# Nanobody substitutions at a helical site on a Nocardiopsis L7/L12 domain protein

The site on this target, a ribosomal protein L7/L12 C-terminal domain-containing protein from Nocardiopsis, posed a problem of mixed chemistry. Leucine, methionine and phenylalanine side chains lay among acidic residues on its helices and loops, so a binder had to cover nonpolar surface without stranding polar groups away from water. Every effect on binding described here came from a computed assessment of a modelled structure, not from an experiment.

Target sequence: MAGLFGRSPKIPRDVVPLTEDAIAQARELVRQGKQINAVKVIREQSGMGLAEAKAMADALREGRQVPVAPAPGMSLADRVRRLRGEDRIADAVRLVATETGMTEAEAALFIEHLA

Starting nanobody (VHH): QVQLVESGGGLVQPGGRLRLSCAASGFTLSGASVQWYRQSPGTERELVAAIFSANGKTDYGDSVKGRFTISRDNAKTTVYLEMNSLKPEDTATYYCSALRGLKMYWGRGTQVTVSS

Predicted starting complex, target first:
């Protein structure tokens, strides 16, 4: 019986919007064909369930709009700490430089002093 | 030579308010990103708030978001930390730091104590 699964998943109305940063990260993974990794990133950065995260990753792959948080739910410092914990230092430097307008050298120094 | 000087610390009751100031001598803060850090004995220093020079955006630690506000005066010579709804957990030495060029400058700190 495939009737319930015959339609494309929709993003549920009560799904918490993703931050712009989470969307950009997930969209890049989808562009690389790494759909499963995009779902994992969405779940990790939002806490949403698997079905909701998959629906969002599918929407990104199809070029549809997804809900965007009007402000980040996570501070810049917290996002940097997450990237450092994943050993993604270059991504953290680019994030800080992009968000603050400082140079990448200055961003590296800022990140170095962030606890 | 460059010096950062914090002021405005003190003893306050829970729910109280303080305003910390950070002033620079030997250079202007207008080109610097400025941060407030705090440290309690036996803990790591944590970022409280930052204001970034290039775009004026701010960032806050989760524990103070919605209660503290970092700002810069119009002459860009002083940076402030407005601290509202203070809690005993906010008790710490507060340090101003400035990032300009490839150097990080630190003040000596000012004590904030929140106690009944």
């Amino acid at each position: 019986m495939a009737g319930l699964f015959g339609r494309s998943p929709k993003i549920p109305r009560d799904v918490v919007p993703l931050t712009e940063d989470a969307i950009a990260q997930a969209r890049e993974l989808v562009r690389q064909g790494k759909q499963i990794n995009a779902v994992k990133v969405i779940r990790e950065q939002s806490g949403m369930g698997l079905a909701e995260a998959k629906a969002m990753a599918d929407a990104l792959r199809e070029g549809r709009q997804v809900p965007v948080a009007p402000a980040p739910g996570m501070s810049l410092a917290d996002r940097v700490r997450r990237l450092r914990g994943e050993d993604r230092i270059a991504d953290a430097v680019r994030l800080v430089a992009t968000e603050t307008g400082m140079t990448e050298a200055e961003a590296a120094l800022f990140i170095e002093h962030l606890a | 030579q460059v010096q950062l000087v914090e002021s405005g610390g003190g003893l306050v009751q829970p729910g109280g308010r303080l305003r910390l100031s950070c002033a620079a001598s030997g250079f202007t803060l207008s080109g610097a990103s400025v941060q407030w850090y705090r440290q309690s004995p036996g803990t790591e220093r944590e970022l409280v708030a930052a204001i970034f020079s290039a775009n004026g955006k701010t960032d806050y630690g989760d524990s103070v978001k919605g209660r503290f506000t970092i700002s810069r005066d119009n002459a860009k010579t002083t940076v402030y930390l407005e601290m509202n709804s203070l809690k005993p957990e906010d008790t710490a030495t507060y340090y101003c730091s400035a990032l300009r060029g490839l150097k990080m400058y630190w003040g000596r700190g000012t004590q904030v104590t929140v106690s009944s």

Residues were numbered sequentially along each chain, not by an antibody scheme, and belong to the binder unless marked as the target's. Each mutant was made from, and compared with, the best design up to that point, called the baseline.

In the starting model, CDR2 lay against target S75 to A77 and target E99 to M102, while CDR3 followed the target helix from A105 to H113. Q35 of CDR1 touched target F110, and the framework residues L47 and W106 met target L114 and H113, respectively.

## CDR2 and the surface around target T100

The first mutant combined F52Y and D59T in CDR2 with L99Y and L102P in CDR3, and its predicted binding was reduced. In the baseline, F52 sat among target L76, T100, M102 and F110, and D59 hydrogen-bonded to the backbone of target L76 and A77. L99 rested on target E106, L109 and F110, and L102 on target A105. The mutant could not be placed reliably on the target, and no single substitution could be blamed. The starting design remained the baseline.

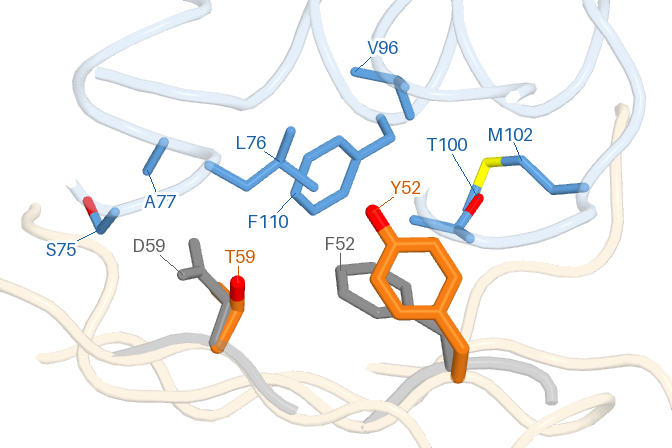
F52Y and D59T are overlaid on the earlier pose near target L76, A77, M102 and F110, with old side chains in gray, new ones in orange and target residues in blue. In every panel, a dashed line is a polar contact in that particular model; the text goes by what most predictions agree on, which may be fewer bonds.

With N55P in CDR2, predicted affinity increased. N55 had touched target T100 and hydrogen-bonded to the backbone of target E99, whereas proline made no persistent contact. Its neighbours S53 and A54, however, gained hydrogen bonds to the backbone of target T100, and L47 reached target F110. Contacts of A54 with target G101 and of L102 with target A105 were lost. Proline restricts the backbone and may have favored a loop shape that suited the target. N55P was carried forward.

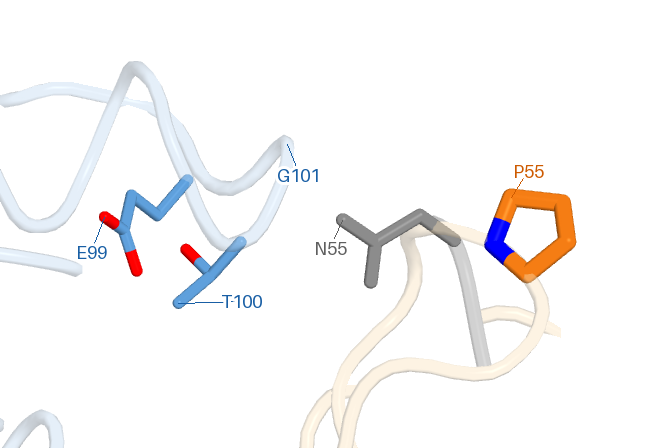
N55P is shown beside target E99, T100 and G101.

The adjacent substitution A54Q left predicted binding essentially unchanged. Like alanine, glutamine lay against target T100 and formed a backbone-to-backbone hydrogen bond with it. That bond needs no particular side chain, and the added amide found no partner. The baseline kept A54.

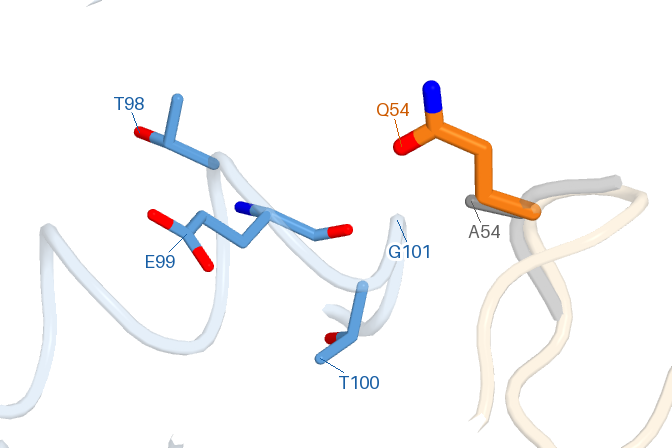
A54Q is shown near target T98 to G101, with the old binder overlaid on the new pose.

## CDR1 and CDR3 around target M102 and E106

S33H in CDR1 improved predicted binding. Serine had only grazed target M102, while histidine settled against both target G101 and M102. The larger ring probably bridged a gap to this target loop while remaining polar enough for its surroundings. H33 joined the baseline.

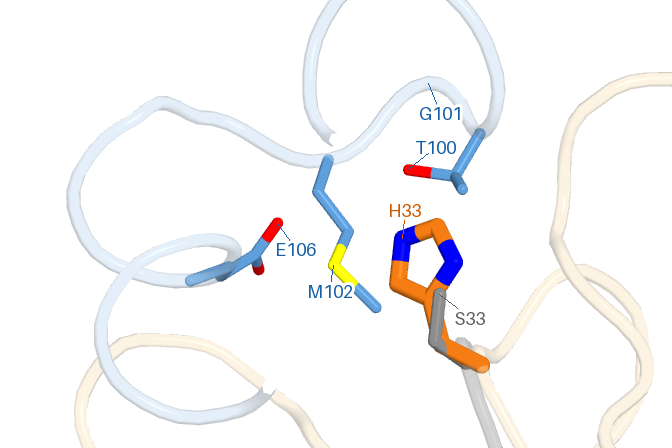
S33H is shown with target G101, M102 and E106.

Predicted affinity decreased sharply with H33F. The histidine contacts with target G101 and M102 gave way to a model with no dependable binding arrangement. An aromatic ring alone was apparently insufficient, perhaps because phenylalanine is larger and lacks the hydrogen-bonding nitrogens of histidine. H33 was retained.

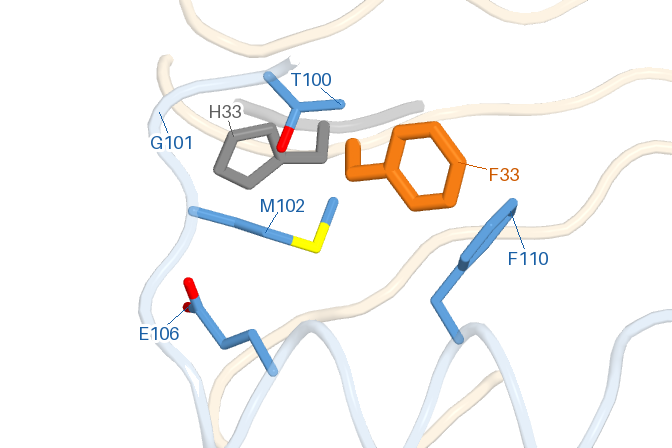
H33F is shown with target G101, M102, E106 and F110.

In CDR3, L99I increased predicted affinity. Both isomers contacted target E106, L109 and F110, and the gains appeared elsewhere: H33 formed a hydrogen bond to target E106, and framework Y37 met target H113. Isoleucine branches closer to the backbone, which may have adjusted how the binder sat against the helix. This mutant became the baseline.

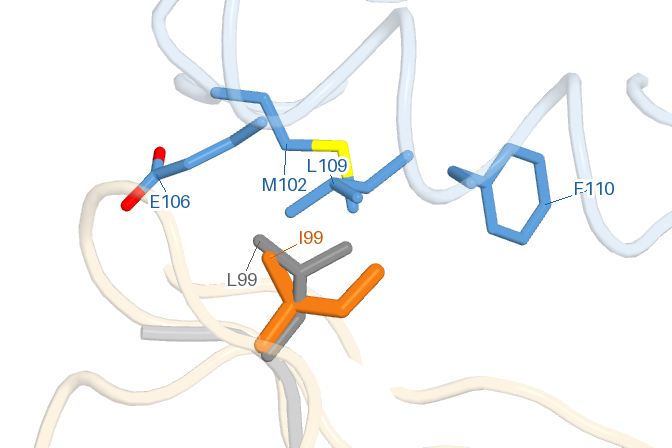
L99I is shown against target M102, E106, L109 and F110.

When H33N was introduced, predicted binding was reduced. Asparagine preserved the contact with target M102 but not the hydrogen bond to target E106. Its shorter reach was a plausible cause, suggesting that polarity had to come with suitable size and shape. The substitution was not kept.

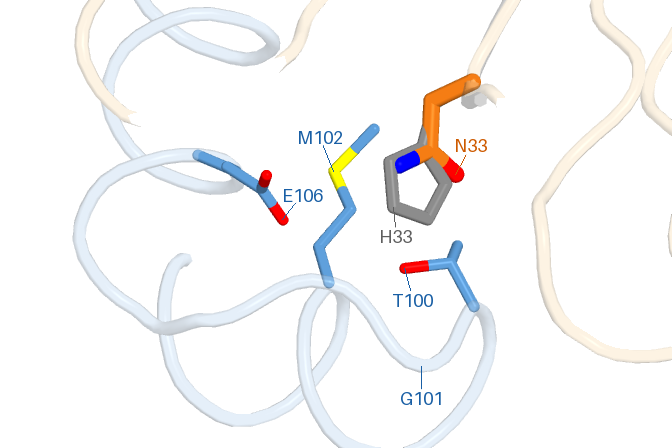
H33N is shown near target G101, M102 and E106.

A mutant carrying S53G in CDR2 and I99L, R100Q and L102F in CDR3 showed decreased predicted affinity. Positions 53 and 100 had only marginal contacts to lose, and F102 lay against target A105, which leucine had merely brushed. L99 touched target M102 in place of target F110, and the hydrogen bond from H33 to target E106 disappeared. The result agreed with the earlier preference for isoleucine, although the other substitutions may have contributed. The baseline stood.

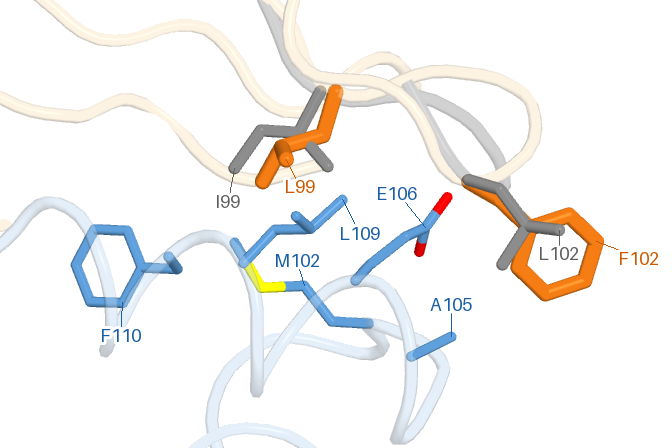
I99L and L102F are shown with target M102, A105, E106, L109 and F110.

## The flanks near target L76 and T103

D59V in CDR2 greatly reduced predicted binding. Aspartate had lain against target S75 and L76 and hydrogen-bonded to the backbone of target L76 and A77, whereas the valine mutant had no reliable placement. Backbone NH groups at the start of a helix are natural partners for a carboxylate. Valine cannot accept their hydrogen bonds, which probably explained the loss. D59 stayed.

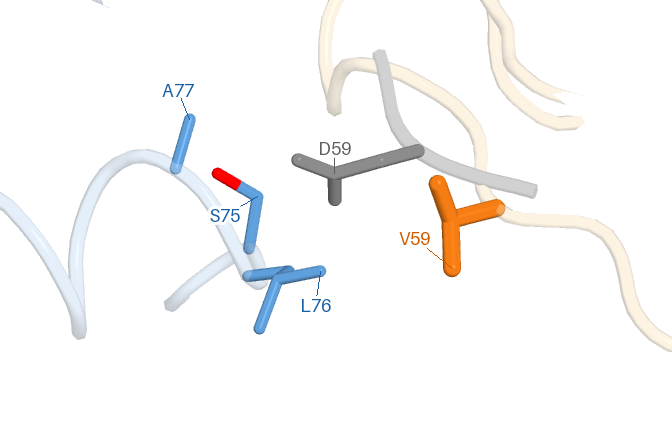
D59V is shown beside target S75, L76 and A77.

Q35G in CDR1, S53T and A54V in CDR2, and L102D in CDR3 together improved predicted binding. G35 gave up the glutamine's contact with target F110, and T53 remained peripheral. V54 still touched target T100, but without the backbone hydrogen bond. Where L102 had skimmed target A105 and L109, D102 rested on target A105, hydrogen-bonded to target T103 and bonded through its backbone to target E106.

Elsewhere, M104 gained contact with target L109, while H33 lost its bond to target E106 and Y37 left target H113. The new bonds at D102 may have outweighed these losses and its repulsion from nearby target E106, but no mutant isolated its contribution. All four substitutions entered the baseline.

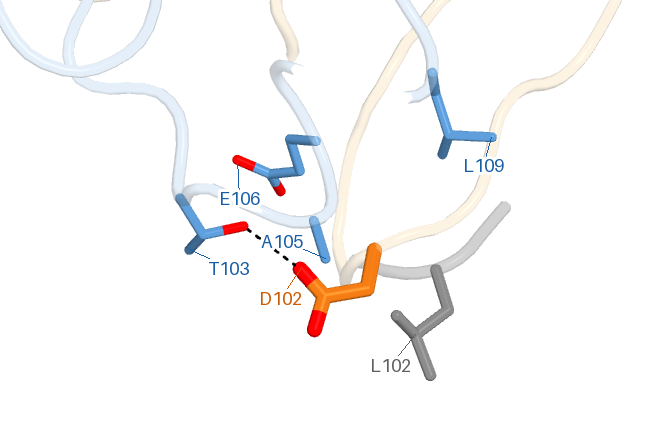
L102D is shown with target T103, A105, E106 and L109.

Predicted affinity decreased with K57F in CDR2. Lysine had formed a salt bridge with target E99, despite lying near the positive charge of target R79. Phenylalanine contacted target L76, E99 and T100 but could not pair with the acid. H33 also lost target G101, and D102 lost its hydrogen bonds to target T103 and E106. The extra nonpolar contact seemed a poor exchange for the charge pair, and K57 was kept.

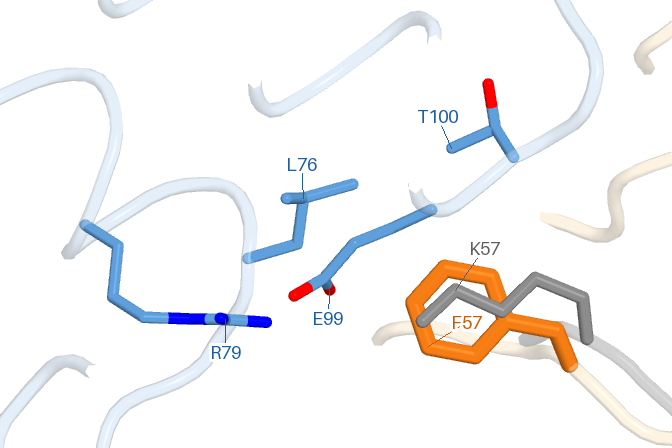
K57F is shown among target L76, R79, E99 and T100.

## The patch around target F110 and its rim

The reversion I99L, now made alone, reduced predicted binding. Leucine still contacted target L109 and F110 but touched target M102 instead of target E106. D102 lost its contacts with target T103, A105 and E106. Branching at position 99 therefore appeared to influence how the rest of CDR3 met the helix. The baseline retained isoleucine.

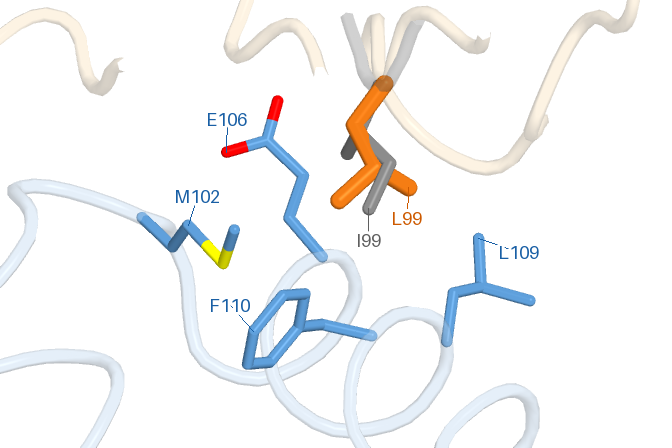
I99L is shown against target M102, E106, L109 and F110.

Combining F52M and T53I in CDR2 with I99V and R100K in CDR3 caused a large decrease in predicted affinity. No trustworthy complex emerged, so new contacts could not be assigned. T53 and R100 had scarcely reached the target, whereas F52 and I99 both bore on target F110. Replacing a rigid ring with a flexible chain while shortening residue 99 may have loosened this patch, though the effects were not separable. The mutant was discarded.

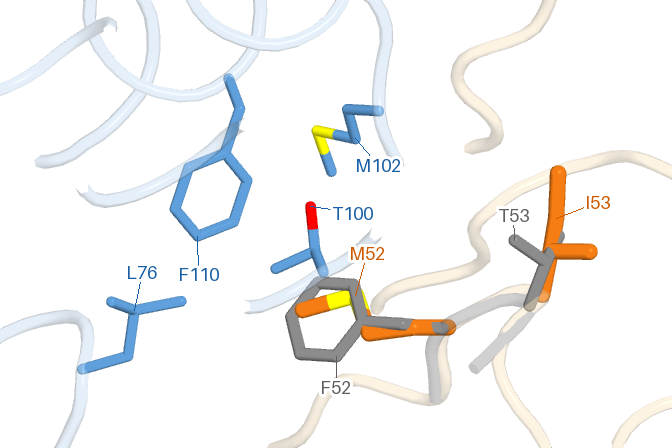
F52M and T53I are shown with target L76, T100, M102 and F110.

Predicted binding was strongly reduced by H33M in CDR1. Methionine kept the contact with target M102 and exchanged target G101 for target F110. T53 gained a hydrogen bond to the backbone of target T100 and I99 reached target M102, but D102 lost its hold on target T103, A105 and E106. By reaching toward the nonpolar patch, methionine may have shifted the binder at the expense of CDR3. Similar D102 losses had accompanied milder declines, however, so the contacts did not fully explain the size of this one. H33 remained.

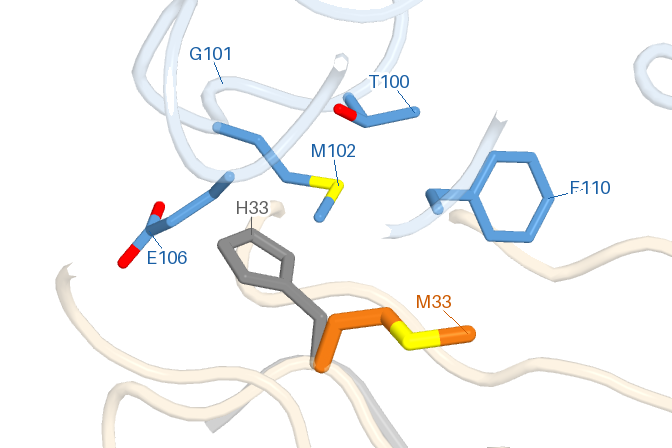
H33M is shown near target G101, M102, E106 and F110.

T53W in CDR2 decreased predicted affinity. Threonine had made only glancing contact with target T100, and tryptophan found no lasting partner. H33 lost target G101, and D102 lost its contacts with target T103 and A105. The bulky ring may have disturbed the neighbouring loops indirectly, and it was not adopted.

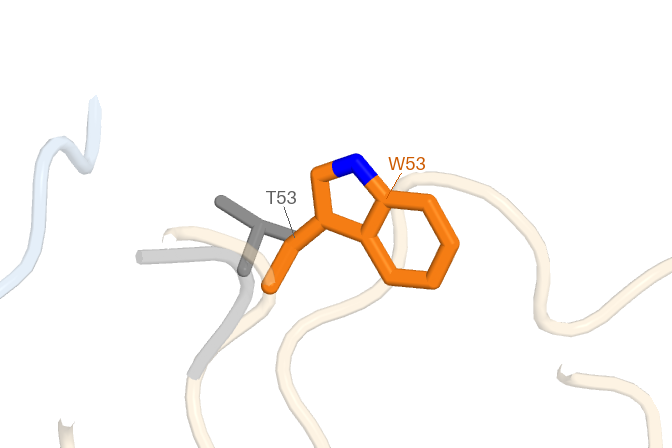
T53W is shown with the old binder overlaid on the new pose and no target residue close enough to be drawn.

For the mutant with F52Y and T53Y in CDR2 and I99W and M104H in CDR3, predicted binding was greatly reduced. Its position on the target was too uncertain to interpret. In the baseline, F52 and I99 had fitted around target F110, M104 had lain on target L109 and H113, and T53 had been marginal. Crowding or added polarity could have disrupted this surface, but the cause was unresolved. None of these substitutions was kept.

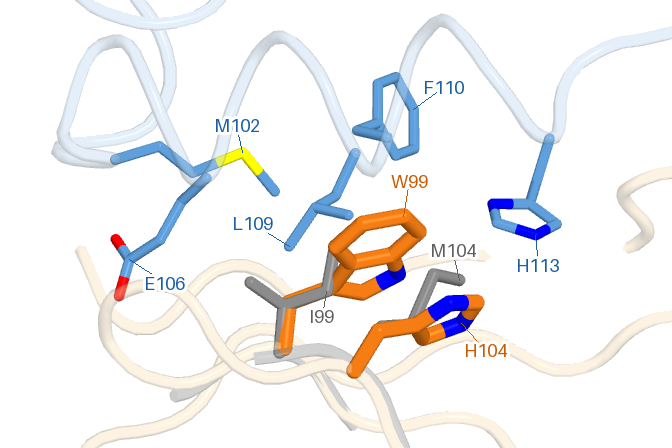
I99W and M104H are overlaid on the earlier pose near target E106, L109, F110 and H113.

## The whole interface

The best design carried S33H, Q35G, S53T, A54V, N55P, L99I and L102D. Its predicted binding was greatly improved over the start, and its interface was modelled with confidence.

Final sequence: QVQLVESGGGLVQPGGRLRLSCAASGFTLSGAHVGWYRQSPGTERELVAAIFTVPGKTDYGDSVKGRFTISRDNAKTTVYLEMNSLKPEDTATYYCSAIRGDKMYWGRGTQVTVSS

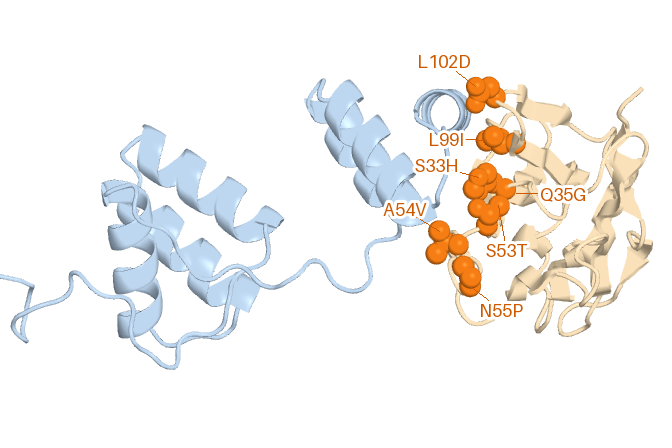
The final complex is shown with the target in pale blue, the binder in pale orange and the side chains that differ from the start as orange spheres.

The predictions favored a closely fitted nonpolar centre. F52 covered target L76, T100, M102 and F110, and I99 lay on target E106, L109 and F110, where isoleucine consistently outperformed leucine. L47, M104 and W106 extended the contact to target H113 and L114. F52 and M104 were changed only in combinations, and L47 and W106 not at all, so their individual requirements remained less certain.

Around that centre, the predictions favored specific polar partners: aspartate at 59 for the backbone of target L76 and A77, lysine at 57 for target E99, and histidine at 33 against target G101 and M102. Aspartate at 102, beside target T103, was supported only as part of a group. Proline at 55 helped without steady contact, probably through loop shape.

The predictions argued against replacing H33, K57 or D59 with nonpolar residues, shortening residue 33, placing tryptophan at 53, or altering F52 and residue 99 together in the combinations tried. Added nonpolar contact did not improve predicted binding when it cost the salt bridge to target E99 or the hydrogen bonds from CDR3 to target T103 and E106.